Biochemist: The target is a creatinase N-terminal domain-containing protein from a Dehalococcoidia bacterium.

Target sequence: MANRLERLRSQLAQSGLDAILISQGENRRYLSGFTGSAGFLLISHDRAILATDFRYVEQARAEAPDFEIVRMQGAPSEWFPTLVSDLDVQKLGFEG

Starting minibinder: MSEIEELIIILAEKRKGAKLSDAEKEQLIAAIKKYKNGSPEEFKLDDGSTFSLAVIDLDDINQ

Structure prediction before any mutation:
């Protein structure tokens, strides 16, 4: 049986999306299993990233084993460019 | 500027290979708001759950 992440990636391909950005807590929990109150998911065809703050990093590692856990430290300009340095996104889905 | 807008700007700069000008950032932010206020697409999973997603093409901003 395919997992939720595998099914989501099939939908990405069908919709022509390169990545999605998930910020709503219910959707973050559904896709990753992470129950913390802060963070976002960035999911592409070959990446599954859960970014959260220092309070939740250990919890995220335990709850979301299929995700690469990244600590948000400072403004996004200080860490996000490095995180996505090998990612090339033209069409992005986002919740807003 | 929201956190989501800042993340999308960074992705757009990565796609372009250069920093966006202030005018390009304003254009991108306006596009993000337009898509959020427009008709979002539902992204449906096999188990019947859904996400309401806006979709943006970052090449439209990088010209």
């Amino acid at each position: 049986m395919a997992n939720r992440l595998e099914r989501l990636r099939s939908q990405l391909a069908q919709s022509g999306l390169d990545a999605i950005l998930i910020s709503q807590g219910e959707n973050r929990r559904y896709l990753s299993g992470f129950t913390g109150s802060a963070g976002f998911l960035l999911i592409s065809h070959d990446r599954a990233i859960l970014a959260t703050d220092f309070r939740y990093v250990e919890q995220a590692r335990a709850e979301a084993p299929d995700f690469e856990i990244v600590r948000m430290q400072g403004a996004p300009s200080e860490w996000f460019p490095t995180l996505v340095s090998d990612l090339d996104v033209q069409k992005l889905g986002f919740e807003g | 500027m929201s956190e989501i807008e800042e993340l999308i700007i960074i992705l757009a700069e990565k796609r372009k290979g250069a920093k966006l000008s202030d005018a390009e950032k304003e254009q991108l932010i306006a596009a993000i708001k337009k898509y959020k206020n427009g008709s979002p697409e539902e992204f449906k999973l096999d188990d019947g759950s859904t996400f309401s997603l806006a979709v943006i093409d970052l090449d439209d901003i990088n010209q």

Structural biologist: All structures and outcomes here are computed predictions, and real binding may differ.

Biochemist: The first design combines L7I, L11I, D47Q and A54V. On the binder's first helix, Leu7 touches target Leu21, Phe40, Pro76 and Phe80, while Leu11 touches Phe80, Val84 and Leu92. Loop residue Asp47 grazes target Tyr30, and strand residue Ala54 pairs with target Phe94. How does the interaction change?

Structural biologist: It is predicted to stay about the same, so the starting design remains our template. Ile7 and Val54 keep their partners, Ile11 meets target Phe80 and Val89, and Gln47 has no lasting contact. Conserving hydrophobic character probably preserves the fit.

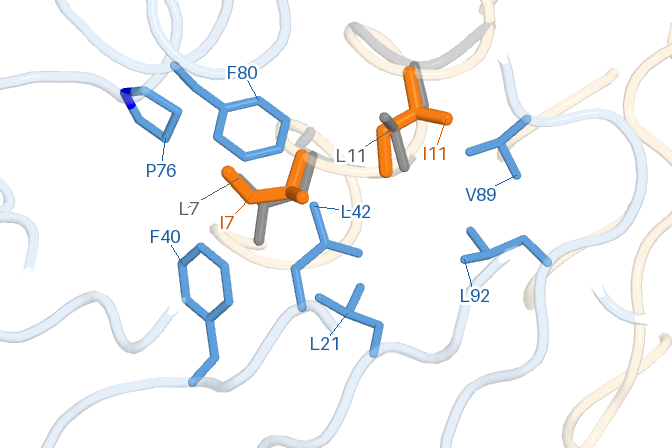
L7I and L11I near target Leu21, Phe40 and Phe80, with old side chains gray, new ones orange and target residues blue. These views use one predicted model apiece and draw its polar contacts as dashes; the text follows the consensus of the predictions, so the two can differ.

Biochemist: Helical Glu6 rests against target Pro76. Is E6L bad news for binding?

Structural biologist: No, the prediction is neutral, and the template stays. Leu6 touches the same proline, so the extra hydrophobicity apparently adds little.

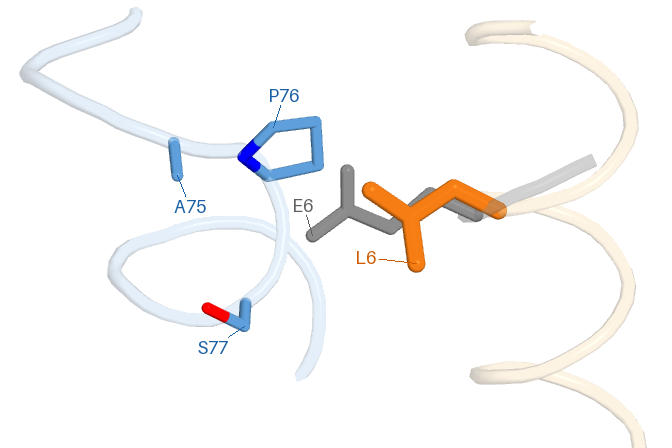
E6L beside target Ala75, Pro76 and Ser77.

Biochemist: Would L7M, I56V, L58K and D60K help or hurt? Leu7 occupies that hydrophobic patch. In the binder's tail, Ile56 and Leu58 form backbone hydrogen bonds with target Leu92 and Gln90 respectively, while Asp60 has no regular partner.

Structural biologist: They are predicted to help, and this becomes the template. The binder shifts, with Val56 now bonding to the backbone of target Phe94. Met7 additionally reaches target Trp79, Lys58 forms a salt bridge with target Glu26, and Lys60 touches target Gln11. Deeper packing and charge pairing may contribute, but no single replacement can take the credit.

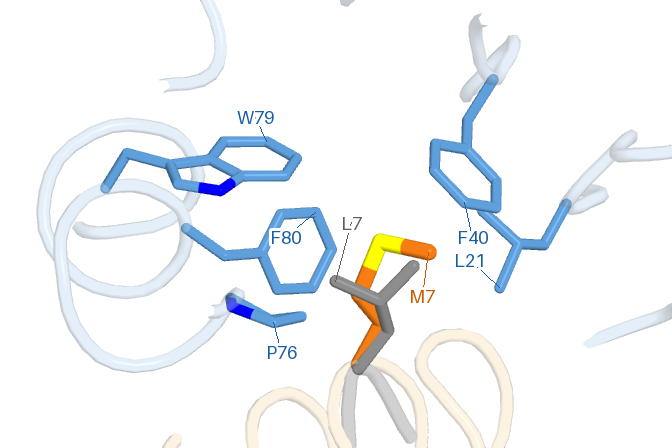
L7M among target Leu21, Phe40, Pro76, Trp79 and Phe80.

Biochemist: How do I8F, S52Y, A54L and K60H alter the interaction? Helical Ile8 touches target Leu92, and Lys60 touches target Gln11. On the binder's strand, Ser52 pairs with target Gln90 and Leu92, and Ala54 with Leu92 and Phe94.

Structural biologist: The predicted interaction is greatly diminished, so we keep the template. Phe8 adds target Phe94 and His60 only brushes Gln11. Tyr52 loses both backbone partners, and Leu54 loses its bond to target Leu92. The bulkier side chains may disrupt strand pairing, though their effects aren't separated.

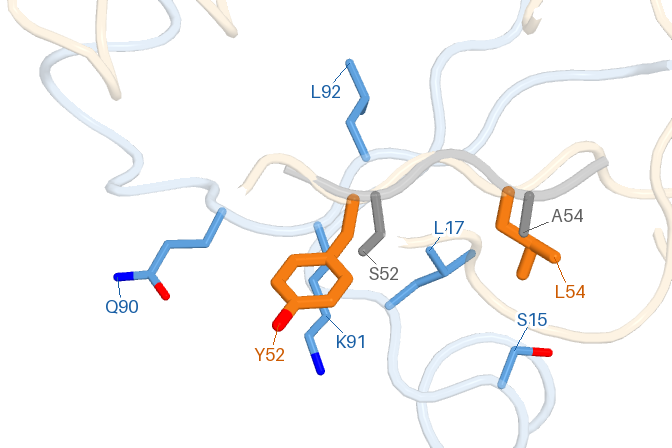
A54L and S52Y near target Leu17, Gln90, Lys91 and Leu92.

Biochemist: Are E3V, I10A, Y35F and N62Q bad news? On the helix, Glu3 touches target Phe40 and Pro76, and Ile10 touches Pro76, Phe80 and Pro81. In the binder's loops, Tyr35 meets target Phe94 and Asn62 meets target Tyr30.

Structural biologist: Yes, predicted binding suffers, and the template stands. Val3 and Phe35 keep their partners, and Gln62 hydrogen-bonds to target Asn27. Ala10 loses target Pro76 and Phe80, so reduced hydrophobic coverage is a plausible, unproven cause.

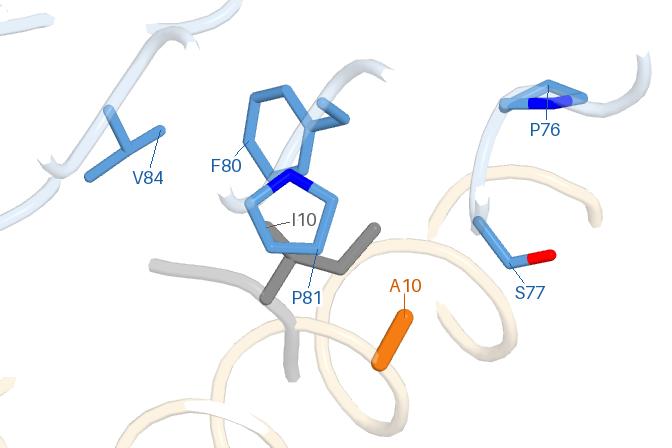
I10A facing target Pro76, Phe80 and Pro81.

Biochemist: Would E3R, L11I, T50S and K60Y help or hurt? Glu3 touches target Phe40 and Pro76, and Leu11 sits among target Phe80, Val84, Val89 and Leu92. Strand residue Thr50 hydrogen-bonds to target Gln90, and Lys60 meets target Gln11.

Structural biologist: Neither, really, in the prediction, so the template stays. Arg3 loses target Phe40, Ile11 loses target Val84, and Ser50 keeps its bond. Tyr60 gains hydrogen bonds around target Gln11 and Ser15. Gains and losses may cancel.

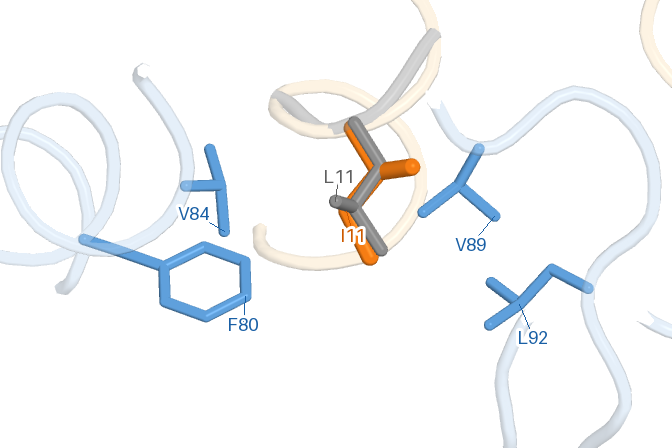
L11I among target Phe80, Val84, Val89 and Leu92.

Biochemist: Glu6 still touches target Pro76. What does E6V do to the interaction?

Structural biologist: It leaves the predicted interaction essentially unaltered, and we keep the template. Val6 only skims target Pro76 and Ser77. With leucine also tolerated earlier, this position seems peripheral.

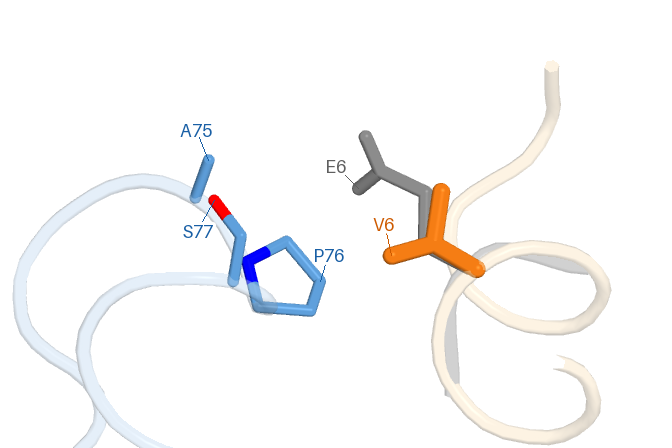
E6V near target Pro76 and Ser77.

Biochemist: Are K14E, K36P, V56I and N62Q bad news? Helical Lys14 touches target Ser85 and bonds to the Leu87 backbone, while loop residue Lys36 has no settled contact. Val56 touches target Ile20 and pairs with Phe94, and Asn62 meets target Tyr30.

Structural biologist: No, predicted binding is about level, so the template remains. Glu14 loses the bond and Pro36 stays disengaged. Ile56 keeps its pairing and adds target Leu17, while Gln62 again reaches target Asn27. These changes may offset each other.

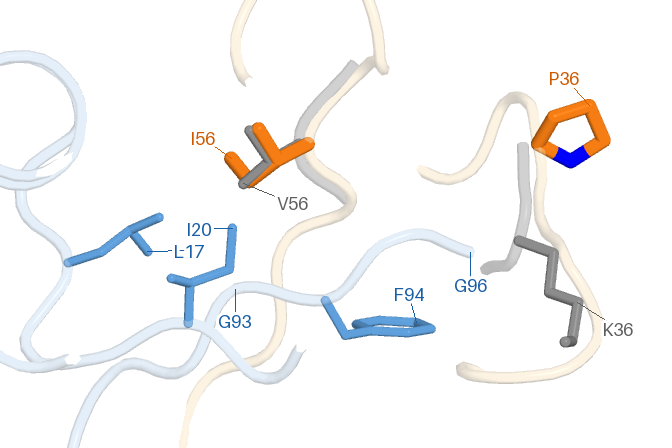
V56I and K36P with target Leu17, Ile20 and Phe94.

Biochemist: Would T50Q, L53Y, K58N and K60H help or hurt? Thr50 bonds to target Gln90, and its strand neighbor Leu53 touches target Leu92 and Phe94. Lys58 pairs with target Glu26, and Lys60 meets target Gln11.

Structural biologist: They are predicted to hurt, so the template stays. Gln50 disengages, Tyr53 loses target Leu92, and Asn58 trades the salt bridge for a hydrogen bond to target Asn27. His60 keeps its partner. Any of those losses could be responsible.

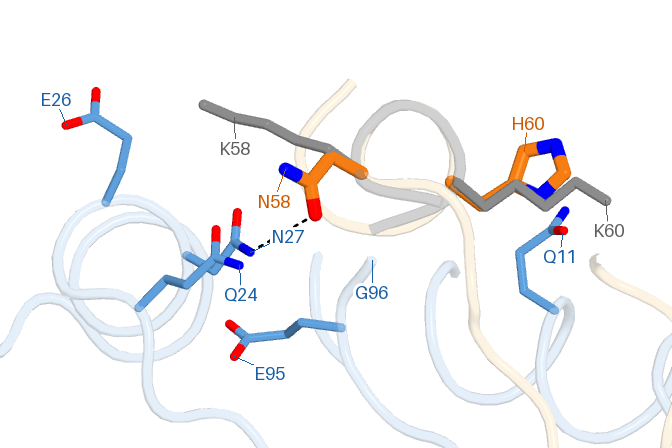
K58N and K60H near target Gln11, Glu26 and Asn27.

Biochemist: Met7 nestles among target Leu21, Phe40, Pro76, Trp79 and Phe80. How does M7K alter the interaction?

Structural biologist: The predicted interaction is diminished, and we keep the template. Lys7 loses target Pro76 and Trp79, and binder Glu3 and Ile4 lose target Phe40. Lysine is long and flexible like methionine, but its charge probably suits this nonpolar pocket poorly.

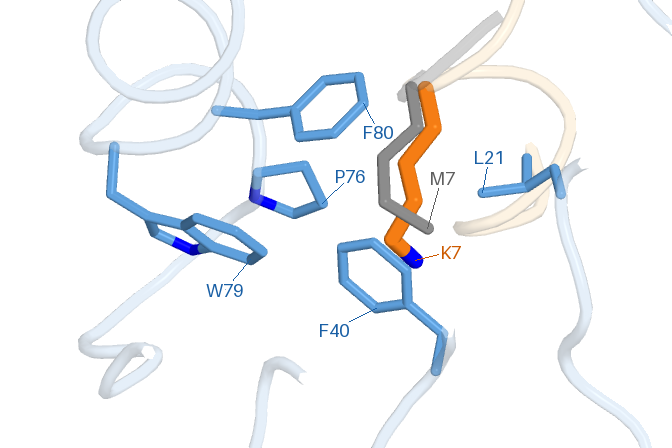
M7K among target Leu21, Phe40, Trp79 and Phe80.

Biochemist: One helical turn along, Leu11 contacts target Phe80, Val84, Val89 and Leu92. Is L11E bad news?

Structural biologist: Yes, predicted binding suffers badly, so the template stands. Glu11 retains only target Val84, and the start of the binder's helix loses contacts too. Burying a carboxylate means stripping away its water, a cost these hydrophobic neighbors probably cannot repay.

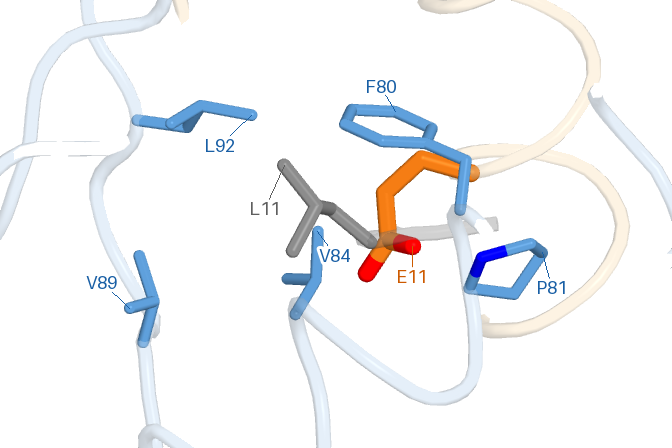
L11E near target Phe80, Val84, Val89 and Leu92.

Biochemist: Ile10 covers target Pro76, Phe80 and Pro81. Would I10V help or hurt?

Structural biologist: Neither, by the prediction, and the template stays. Val10 gives up target Pro76 but keeps Pro81 and Phe80, the ring that alanine lost. A smaller branched side chain seems sufficient.

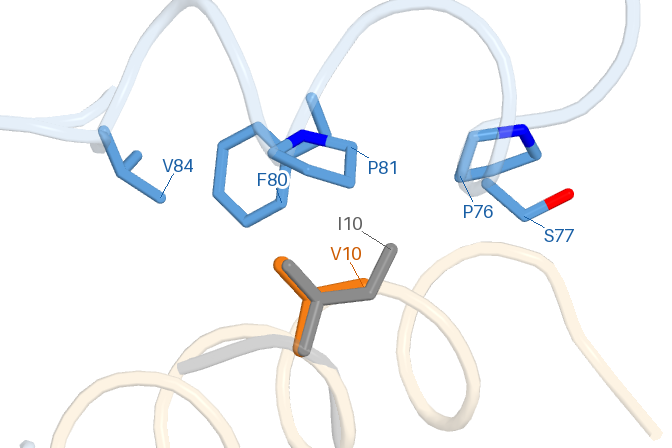
I10V facing target Pro76, Phe80 and Pro81.

Biochemist: How do K14I, Y35F, A54V and Q63W alter the interaction? Lys14 bonds to target Leu87, Tyr35 touches target Phe94, and Ala54 pairs with the target's strand. Terminal Gln63 hydrogen-bonds to target Arg7, Gln11 and Tyr30.

Structural biologist: The predicted interaction weakens, so we keep the template. Ile14 loses its bond, Phe35 hardly reaches its partner, and Val54 stays paired. Trp63 lies against target Ile22, Asn27, Tyr30 and Leu31, but loses the Arg7 and Gln11 bonds. Added packing may not make up for lost polar contacts, though the cause isn't isolated.

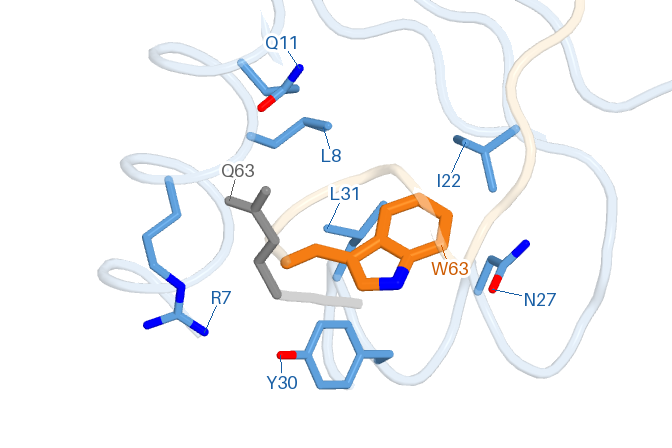
Q63W near target Arg7, Gln11, Ile22, Tyr30 and Leu31.

Biochemist: Asn62, in the tail, leans on target Tyr30 and hydrogen-bonds to it through the backbone. Is N62Q alone bad news?

Structural biologist: No, good news: predicted binding rises, and this becomes the template. Gln62 still touches target Tyr30 but hydrogen-bonds to Asn27 instead. Its extra methylene probably gives the amide the necessary reach. Accompanying replacements may have masked this benefit earlier.

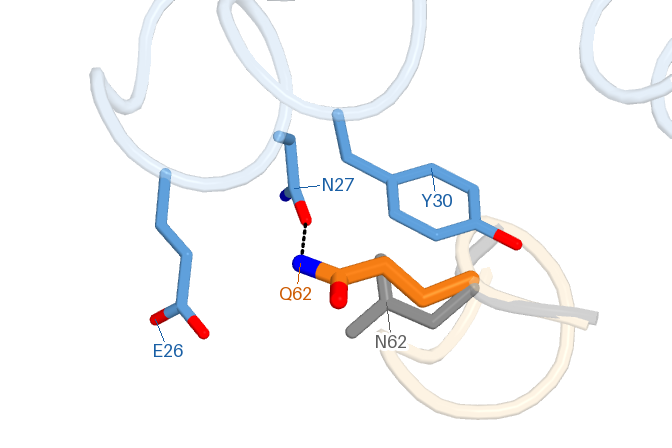
N62Q beside target Glu26, Asn27 and Tyr30.

Biochemist: Would L11I by itself help or hurt? Leu11 still contacts target Phe80, Val84, Val89 and Leu92.

Structural biologist: Neither is expected, so the template stays. Ile11 loses only Val84 from that group, and binder Met7 loses target Trp79. Compared with glutamate, this suggests that hydrophobicity matters more here than exact shape.

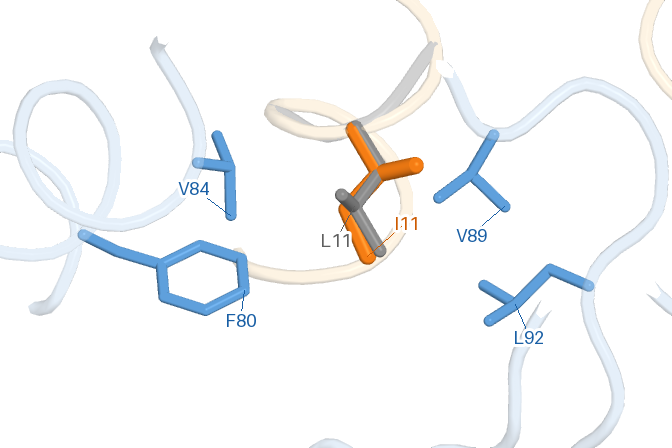
L11I with target Phe80, Val84, Val89 and Leu92.

Biochemist: Strand residue Val55 touches target Phe94 and Gly96. How does V55M alter the interaction?

Structural biologist: The predicted interaction is much the same, and the template remains. Met55 touches the same residues, so its added length apparently finds nothing more to grip.

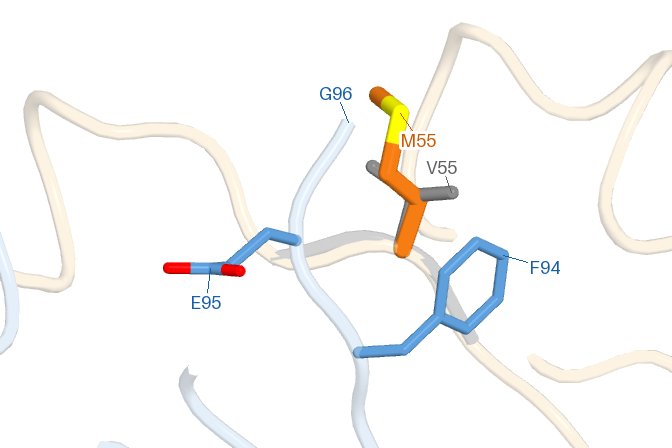
V55M beside target Phe94, Glu95 and Gly96.

Biochemist: Is V55A, which shortens that same side chain, bad news?

Structural biologist: No, the prediction is neutral, and the template stays. Ala55 keeps target Phe94 but loses Gly96, which now bonds to the backbone of binder Val56. Side-chain size seems to matter little here.

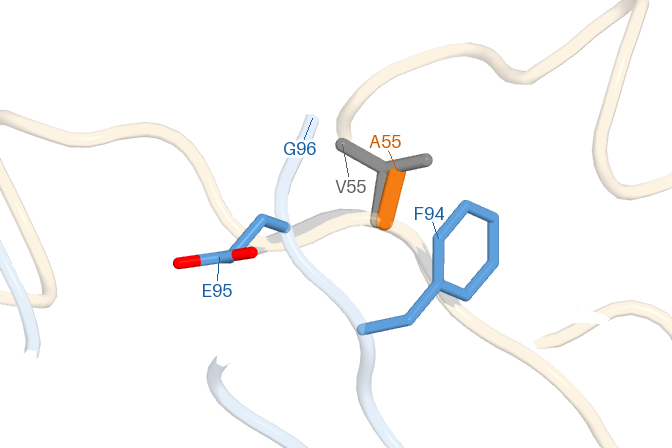
V55A beside target Phe94, Glu95 and Gly96.

Biochemist: Which design is best overall?

Structural biologist: The one carrying L7M, I56V, L58K, D60K and N62Q. It is predicted to bind far better than the start, with a confidently modelled interface.

Final sequence: MSEIEEMIIILAEKRKGAKLSDAEKEQLIAAIKKYKNGSPEEFKLDDGSTFSLAVVDKDKIQQ

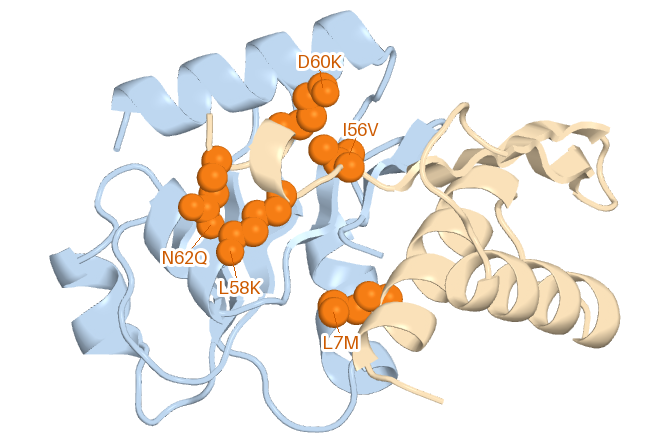
The final complex, with the target pale blue, the binder pale orange and side chains that differ from the start as orange spheres.

Biochemist: What does this target want from a binder?

Structural biologist: The predictions favor a helix that lays hydrophobic side chains across target Leu21, Phe40, Phe80 and Leu92. That means methionine or a similar nonpolar residue at binder position 7, isoleucine or valine at 10, and leucine or isoleucine at 11.

They also favor backbone pairing from binder positions 52, 54 and 56 to target Gln90, Leu92 and Phe94. In the tail, glutamine at 62 reaching target Asn27 is the best-supported gain, while Lys58 opposite target Glu26 is supported only in combination. Binder positions 6 and 55 tolerate the replacements tried.

Above all, the predictions argue against charge at binder positions 7 and 11. Less certainly, they disfavor alanine at 10, bulky residues at 52 and 54 together, and giving up the tail's polar contacts.